Engineer: The target is the bacterial Holliday junction resolvasome RuvABC endonuclease subunit.

Target sequence: MNKPTAFIGIDPGKSGAIALLAEDAAQVQVLDYPGTPDIAASIVRDWCAGFRVLLCALERVQAFPKQGASSTFVFGTNYGIWQGILATLGVPHVMPTPREWQKGLVRKTDGTDPKGRTLAVARRLFPPAQFPAVDISRKKHDGRADALLLAWWARKQTVSQ

Starting minibinder sequence: GLAELEAEWKEALREAAAVARKDPEYLDIAGNLERLARSGNVFVARVILKFSKKEVPDDPRLARMIRRTLRLQRRVKRARKAAQ

Backbone model:
């Protein structure tokens, strides 16, 4: 049995998302964070059953020094949930900063603000005519756009070498 | 030969993982290095090792060990290509 190769991108946080991108770029899925660790783990487990996941890009989240203790704890907990899922399922992963994964992929000419830029790039790479299951049509879908671009970035890392 | 080179690479990965595992800050790196040692997958190894090297600039012992695994990875990749 020969499972197709795929890549995962994760935009962490309560409003975040997770994306899967097959190596041939023909199969793509994106889901909002489901709100519970059980469902999040089930998503990754099911993808690993159907695909050979070569690399996951989990966006590096940095706590700001003046962030409230409660808010920092909630972000840290969510981030740790993803790390635990990836470690348990044996998914190789790296944690690029936004600057690292956007370099050479997202340009200032793609939009006037950071969210608009990543949405514009994701919409160009995953147009609805070819990817009807990918819904990034609204401004609030920036987490989905980021996850898709993180998966694209992960795939790009293995092609160039 | 190739088998000897691959064994050397995997052992270097395990050694680096063991050092990384002693520091809570590097447990994620240790996990990635251990997974590479089991799989031997050269296609993801370069990006994982480059990111690991960036994460440990203030630990010169671990940085040297990771640089060695990168050199060995390049040799394994070339040797596997030559054997095809």
């Amino acid at each position: 049995m020969n499972k197709p190769t795929a890549f995962i991108g994760i935009d962490p946080g309560k409003s975040g998302a997770i994306a899967l991108l097959a190596e041939d770029a023909a199969q793509v899925q994106v889901l909002d964070y489901p709100g519970t660790p059980d469902i999040a783990a089930s998503i990754v487990r099911d993808w690993c059953a159907g695909f050979r996941v070569l690399l996951c890009a989990l966006e590096r989240v940095q706590a700001f020094p003046k962030q409230g203790a409660s808010s920092t704890f909630v972000f840290g907990t969510n981030y740790g949930i993803w790390q635990g899922i990836l470690a348990t399922l044996g998914v190789p992963h790296v944690m690029p900063t936004p600057r690292e994964w956007q370099k050479g992929l997202v340009r200032k000419t793609d939009g006037t603000d950071p969210k608009g830029r990543t949405l514009a790039v994701a919409r160009r790479l995953f147009p609805p005519a070819q990817f009807p299951a990918v819904d990034i049509s609204r401004k609030k879908h920036d987490g989905r756009a980021d996850a898709l671009l993180l998966a694209w970035w992960a795939r790009k890392q293995t092609v160039s070498q | 030969g190739l088998a000897e080179l691959e064994a050397e690479w995997k052992e270097a990965l395990r050694e680096a993982a063991a050092v990384a595992r002693k520091d809570p800050e590097y447990l994620d790196i240790a996990g990635n290095l251990e997974r590479l040692a089991r799989s031997g997958n050269v296609f993801v190894a370069r990006v994982i090792l480059k990111f690991s090297k960036k994460e440990v600039p203030d630990d010169p012992r671990l940085a040297r060990m990771i640089r060695r695994t990168l050199r060995l990875q390049r040799r394994v990749k070339r040797a596997r290509k030559a054997a095809q």

Analyst: All structures and binding outcomes here are computed predictions, not measurements.

Engineer: Should the binder change F51H be considered a gain-of-binding variant?

Analyst: No, it is predicted to lose binding. F51, on binder helix 3, rests against the target's V94, P96, E100 and W153. With histidine there, no reliable bound arrangement emerges. The smaller, more polar ring probably suits this largely nonpolar patch less well, and F51 stays.

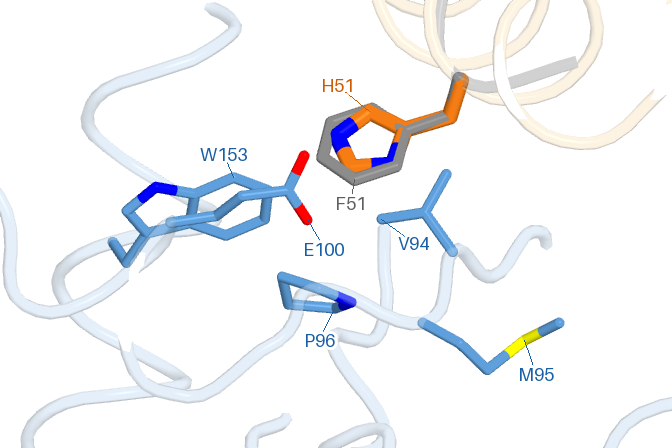
F51H is shown with the old side chain gray, the new one orange, and target V94, M95, P96, E100 and W153 blue. Throughout, dashed lines are the polar contacts of just the one model drawn; a bond that most other predictions lack is treated as absent in the text.

Engineer: How do D59H and Q73R together affect binding?

Analyst: Favourably: predicted binding improves. Neither binder position, 59 in a loop or 73 on helix 4, holds a steady target contact before or after. Elsewhere, binder V47 gains contact with target V94, but how either change contributes is unclear. Both enter the working design.

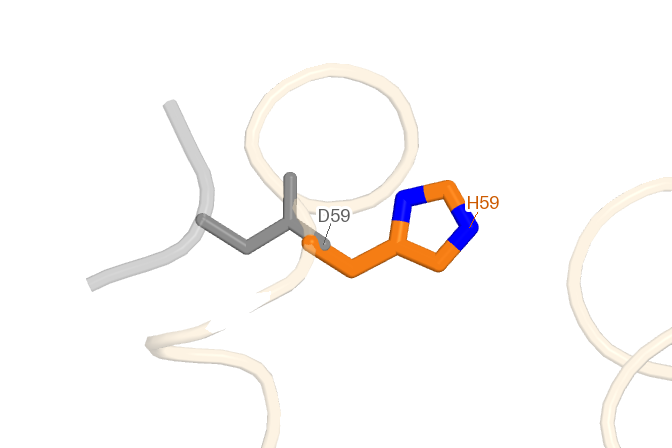
D59H is shown, with no target residue near enough to draw.

Engineer: Is the variant with V47R and E55D predicted to be the better binder?

Analyst: No, far worse. On binder helix 3, V47 sits against target L55, V94, W153 and Q157, while E55 forms a salt bridge with target R60. The variant cannot be placed with confidence. Arginine may force charge into a greasy site, and aspartate may be too short for the bridge, but the trial cannot separate them. Both are dropped.

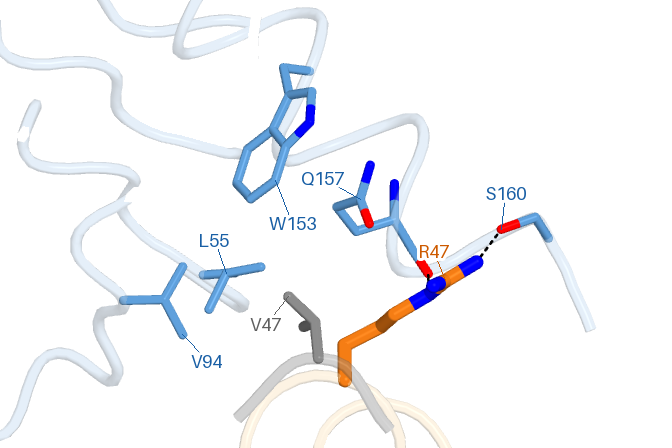
V47R is shown beside target L55, V94, W153, Q157 and S160.

Engineer: With R35D, is binding tightened or loosened?

Analyst: Greatly loosened, by the prediction. R35, on binder helix 2, lies against target loop residues G90 and P92, and aspartate leaves no convincing complex. It may be too short to cover that loop, and it is also a poor helix former. The working design keeps R35.

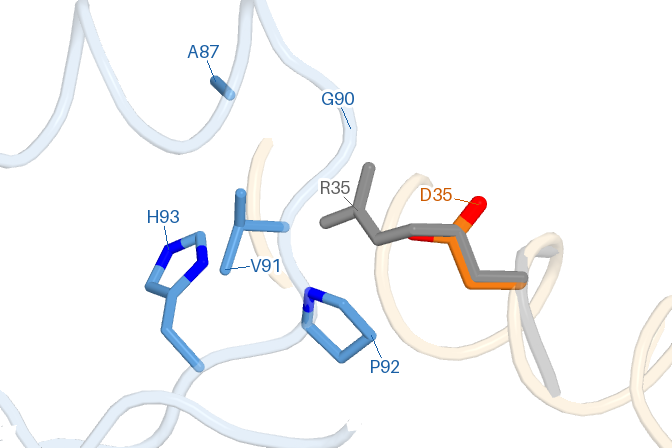
R35D is laid onto the earlier design's pose, beside target A87, G90, V91, P92 and H93.

Engineer: Does F51Q count as a gain of binding?

Analyst: No, a large loss is predicted. The binder's phenylalanine spans target V94, M95, P96, E100 and W153, whereas glutamine yields no dependable placement. A flexible, polar amide presumably cannot replace a flat hydrophobic face against proline and tryptophan. F51 remains.

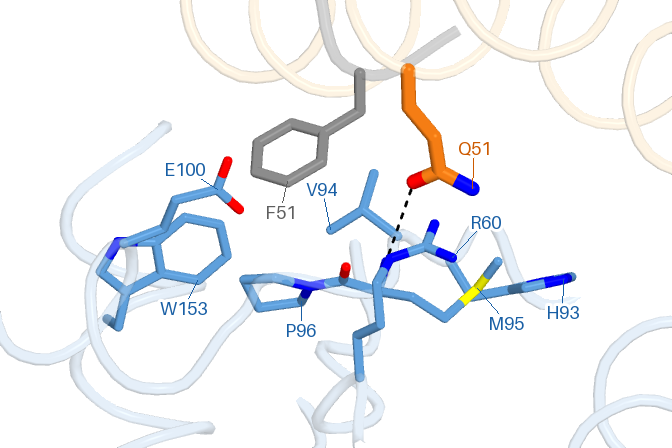
F51Q is shown with target residues including V94, M95, P96, E100 and W153.

Engineer: How would you characterise the effect of F43R?

Analyst: Favourable: modelled binding improves. On binder helix 3, phenylalanine touches target T158 and Q161. Arginine keeps the T158 contact and forms a salt bridge with target E23. Its long stem can still pack while its charged tip reaches the acid, which likely explains the gain. R43 joins the working design.

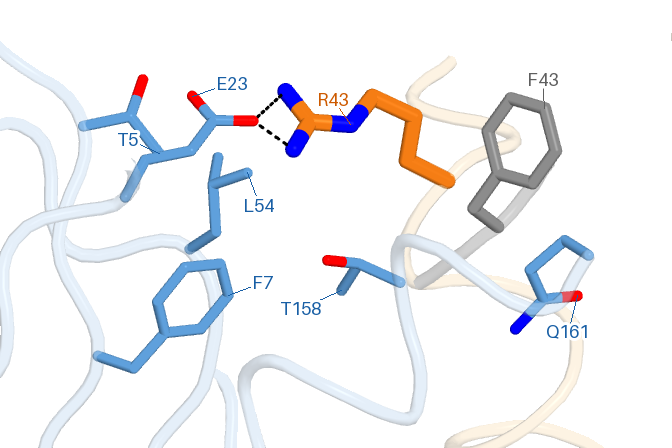
F43R is shown with target residues including E23, T158 and Q161.

Engineer: Is R43Y expected to bind better?

Analyst: No, it is predicted worse. Tyrosine touches target T158 and S160, and binder I48 picks up target P92, but the bridge to target E23 disappears. That charge pair seems more valuable than an aromatic ring here, so R43 stays.

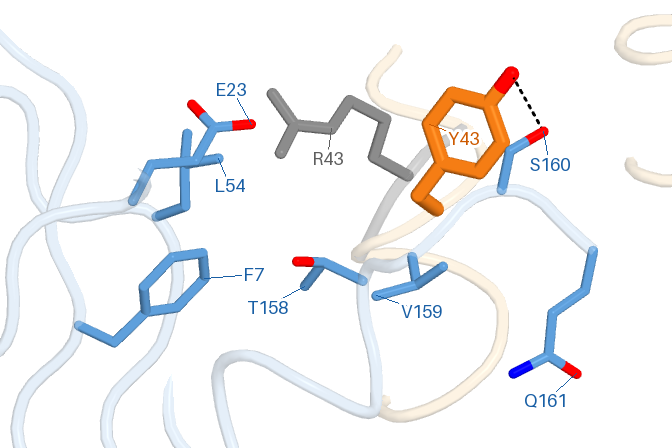
R43Y is shown with target residues including E23, T158 and S160.

Engineer: Does V44L tighten or loosen binding?

Analyst: It loosens it, in the model. V44, on binder helix 3, touches target T158. Leucine instead reaches target L54, L55 and P92, while binder F51 loses target M95. The extra bulk may nudge the helix and disturb the ring's fit, so reaching more neighbours need not help. Valine is retained.

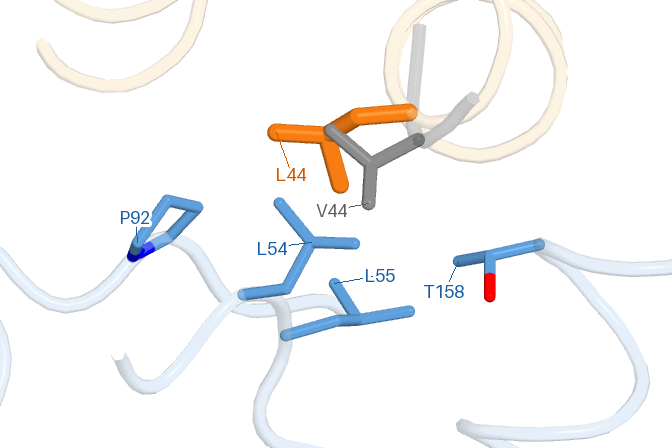
V44L is shown beside target L54, L55, P92 and T158.

Engineer: Should F51I with K77R be considered a gain-of-binding variant?

Analyst: No, predicted binding falls sharply. Of the target patch under binder F51, isoleucine retains only V94. On binder helix 4, K77 hydrogen-bonds to the backbone of target Q161, which arginine merely grazes. Binder D28 also loses its hydrogen bond and packing with target H93, and binder V47 loses target V94. Isoleucine plausibly lacks the ring's reach, though either change could contribute. Neither is kept.

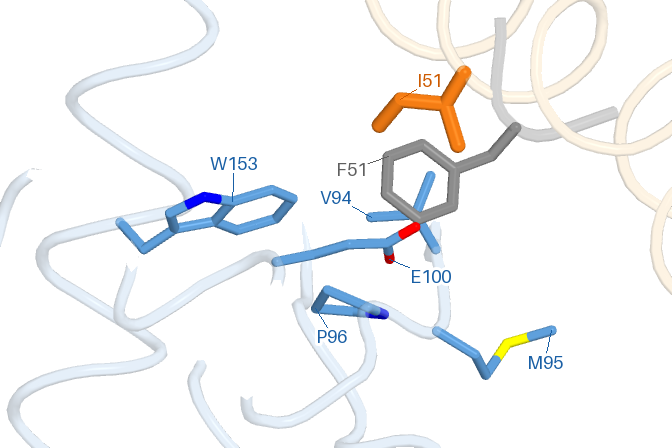
F51I is shown beside target V94, M95, P96, E100 and W153.

Engineer: What is the effect of R73G?

Analyst: Neutral: computed binding is essentially unaltered. Neither residue at this binder helix 4 position steadily engages the target, which suggests the arginine side chain is dispensable. The working design still carries R73.

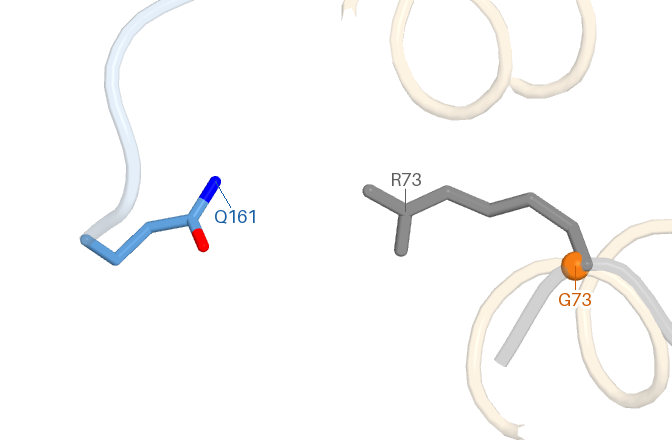
R73G is shown with target Q161.

Engineer: Is R35E predicted to be the better binder?

Analyst: Yes, predicted better, and it is carried forward. On binder helix 2, glutamate lies against target G90 and P92 as arginine does, while binder V47 loses target V94, so the contacts do not explain the gain. Set beside R35D, though, it argues against negative charge being the problem there. Glutamate's extra methylene may supply the reach and helix stability that aspartate lacks.

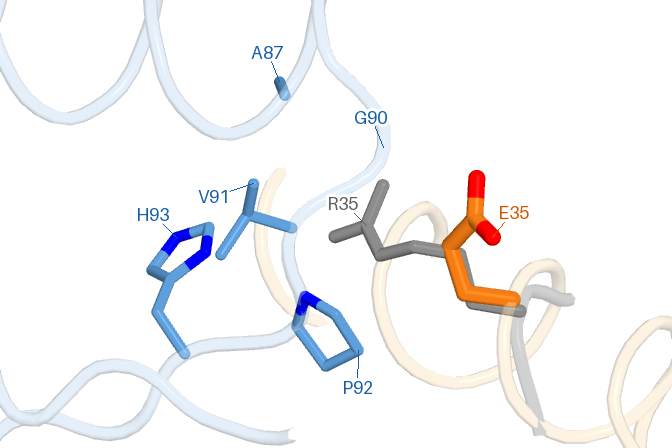
R35E is shown beside target A87, G90, V91, P92 and H93.

Engineer: With P57K and L70R, is binding tightened or loosened?

Analyst: Tightened, by the look of the prediction. Binder positions 57, in a loop, and 70, on helix 4, have no lasting target contact in either form. Yet helix 3 contacts shift: binder R46 gains a hydrogen bond to the backbone of target Q157, and binder V47 gains target L55 and V94, while binder V44 loses target L55 and T158. The benefit looks indirect and cannot be assigned to either change alone. Both enter the working design.

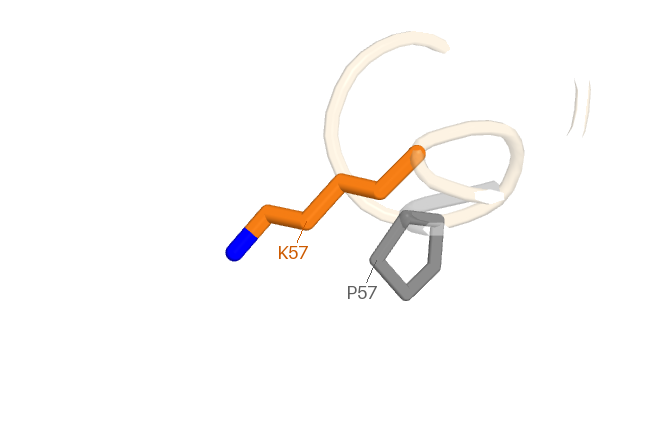
P57K is shown, with no target residue close enough to include.

Engineer: Does A63L gain binding?

Analyst: No, it is predicted to be neutral. Neither alanine nor leucine at this spot on binder helix 4 holds on to the target. Binder V47 loses target V94 without evident cost, and A63 stays.

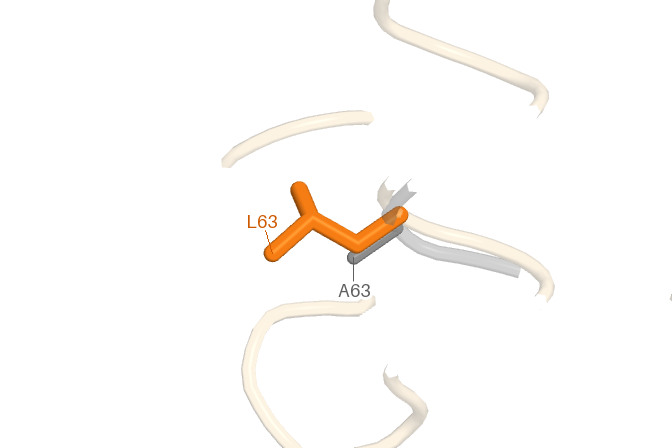
A63L is shown, with no target residue within drawing range.

Engineer: How would you characterise L5V with T69L?

Analyst: Neutral: expected binding hardly moves. Binder positions 5, on helix 1, and 69, on helix 4, make no consistent target contact before or after, which probably explains the indifference. Neither change is adopted.

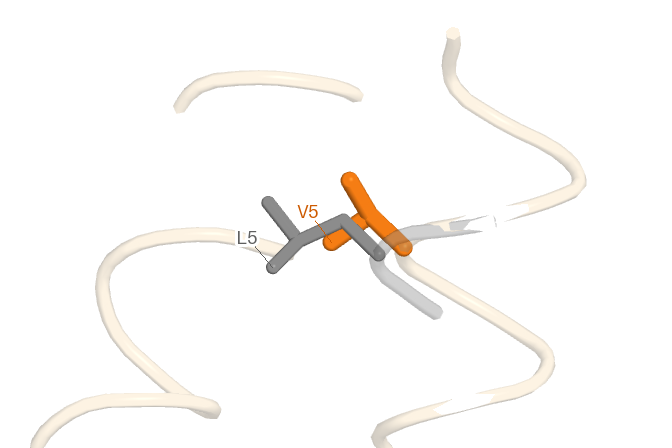
L5V is shown, with no target residue near enough to appear.

Engineer: Is V47A predicted to bind better?

Analyst: No, far worse. Valine on binder helix 3 nestles against target L55, V94 and Q157, and alanine keeps only Q157. Removing the branched methyl groups probably leaves a gap over the hydrophobic pair. V47 stays.

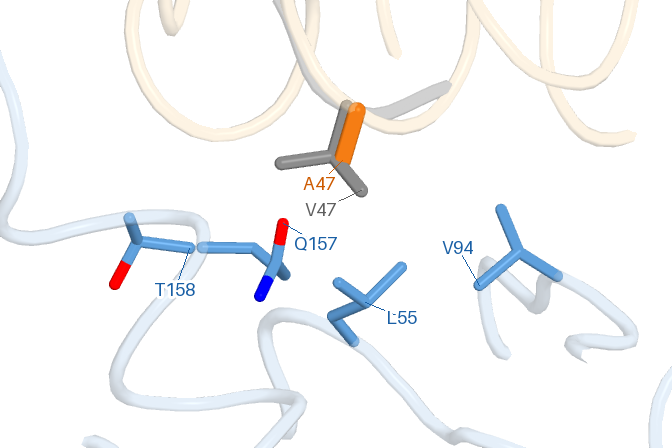
V47A is shown beside target L55, V94, Q157 and T158.

Engineer: Do D23N and R61E tighten or loosen binding?

Analyst: Seemingly neither, as modelled. Binder positions 23, in a loop, and 61, on helix 4, lack stable target contacts either way, so their charges appear to have no partner across the interface. The working design is unchanged.

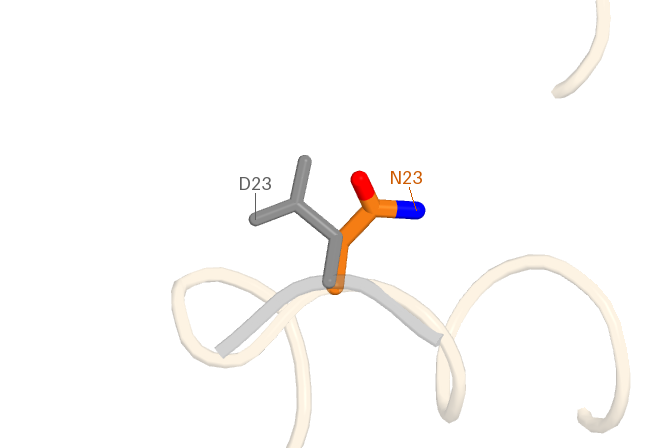
D23N is shown, with no target residue close enough to draw.

Engineer: Which design comes out best overall?

Analyst: The one carrying R35E, F43R, P57K, D59H, L70R and Q73R. It is predicted to bind far better than the start, with a confidently modelled interface.

Final sequence: GLAELEAEWKEALREAAAVARKDPEYLDIAGNLEELARSGNVRVARVILKFSKKEVKDHPRLARMIRRTRRLRRRVKRARKAAQ

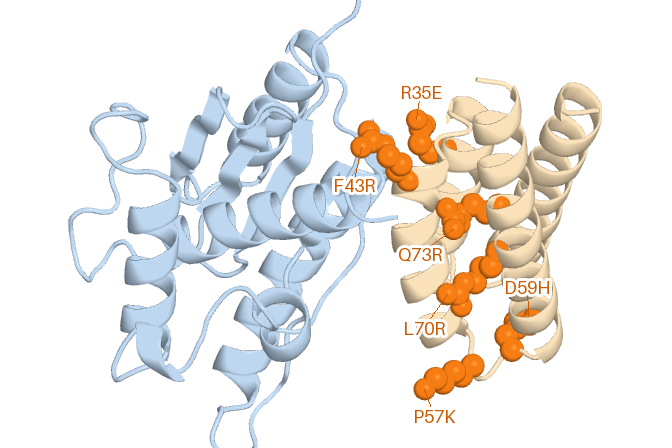
The whole final complex shows the target in pale blue and the binder in pale orange, with side chains that differ from the start as orange spheres.

Engineer: What does this target want from a binder?

Analyst: The predictions favour a closely fitted hydrophobic face on binder helix 3. That means phenylalanine at 51 over target V94, M95, P96 and W153, valine at 47 against target L55 and V94, and a compact valine at 44 beside target L54. Binder I48 also meets target L55.

Polar contacts surround this face. Arginine is favoured at binder position 43, pairing with target E23. Binder K54 and E55 bridge to target E100 and R60, and binder R46 hydrogen-bonds to target Q157 and S160. From binder helix 2, D28 and N32 hydrogen-bond to target Q83 and the H93 backbone, respectively. Among these polar positions, only 43 is tested alone. Binder position 35 appears to need a long side chain against target P92, with glutamate the best of those tried.

The predictions disfavour polar replacements at binder position 51, shrinking 47, enlarging 44, aromatic rings at 43 and aspartate at 35. Changes away from the interface are often neutral, and those that help coincide with V47 gaining hydrophobic contact with the target.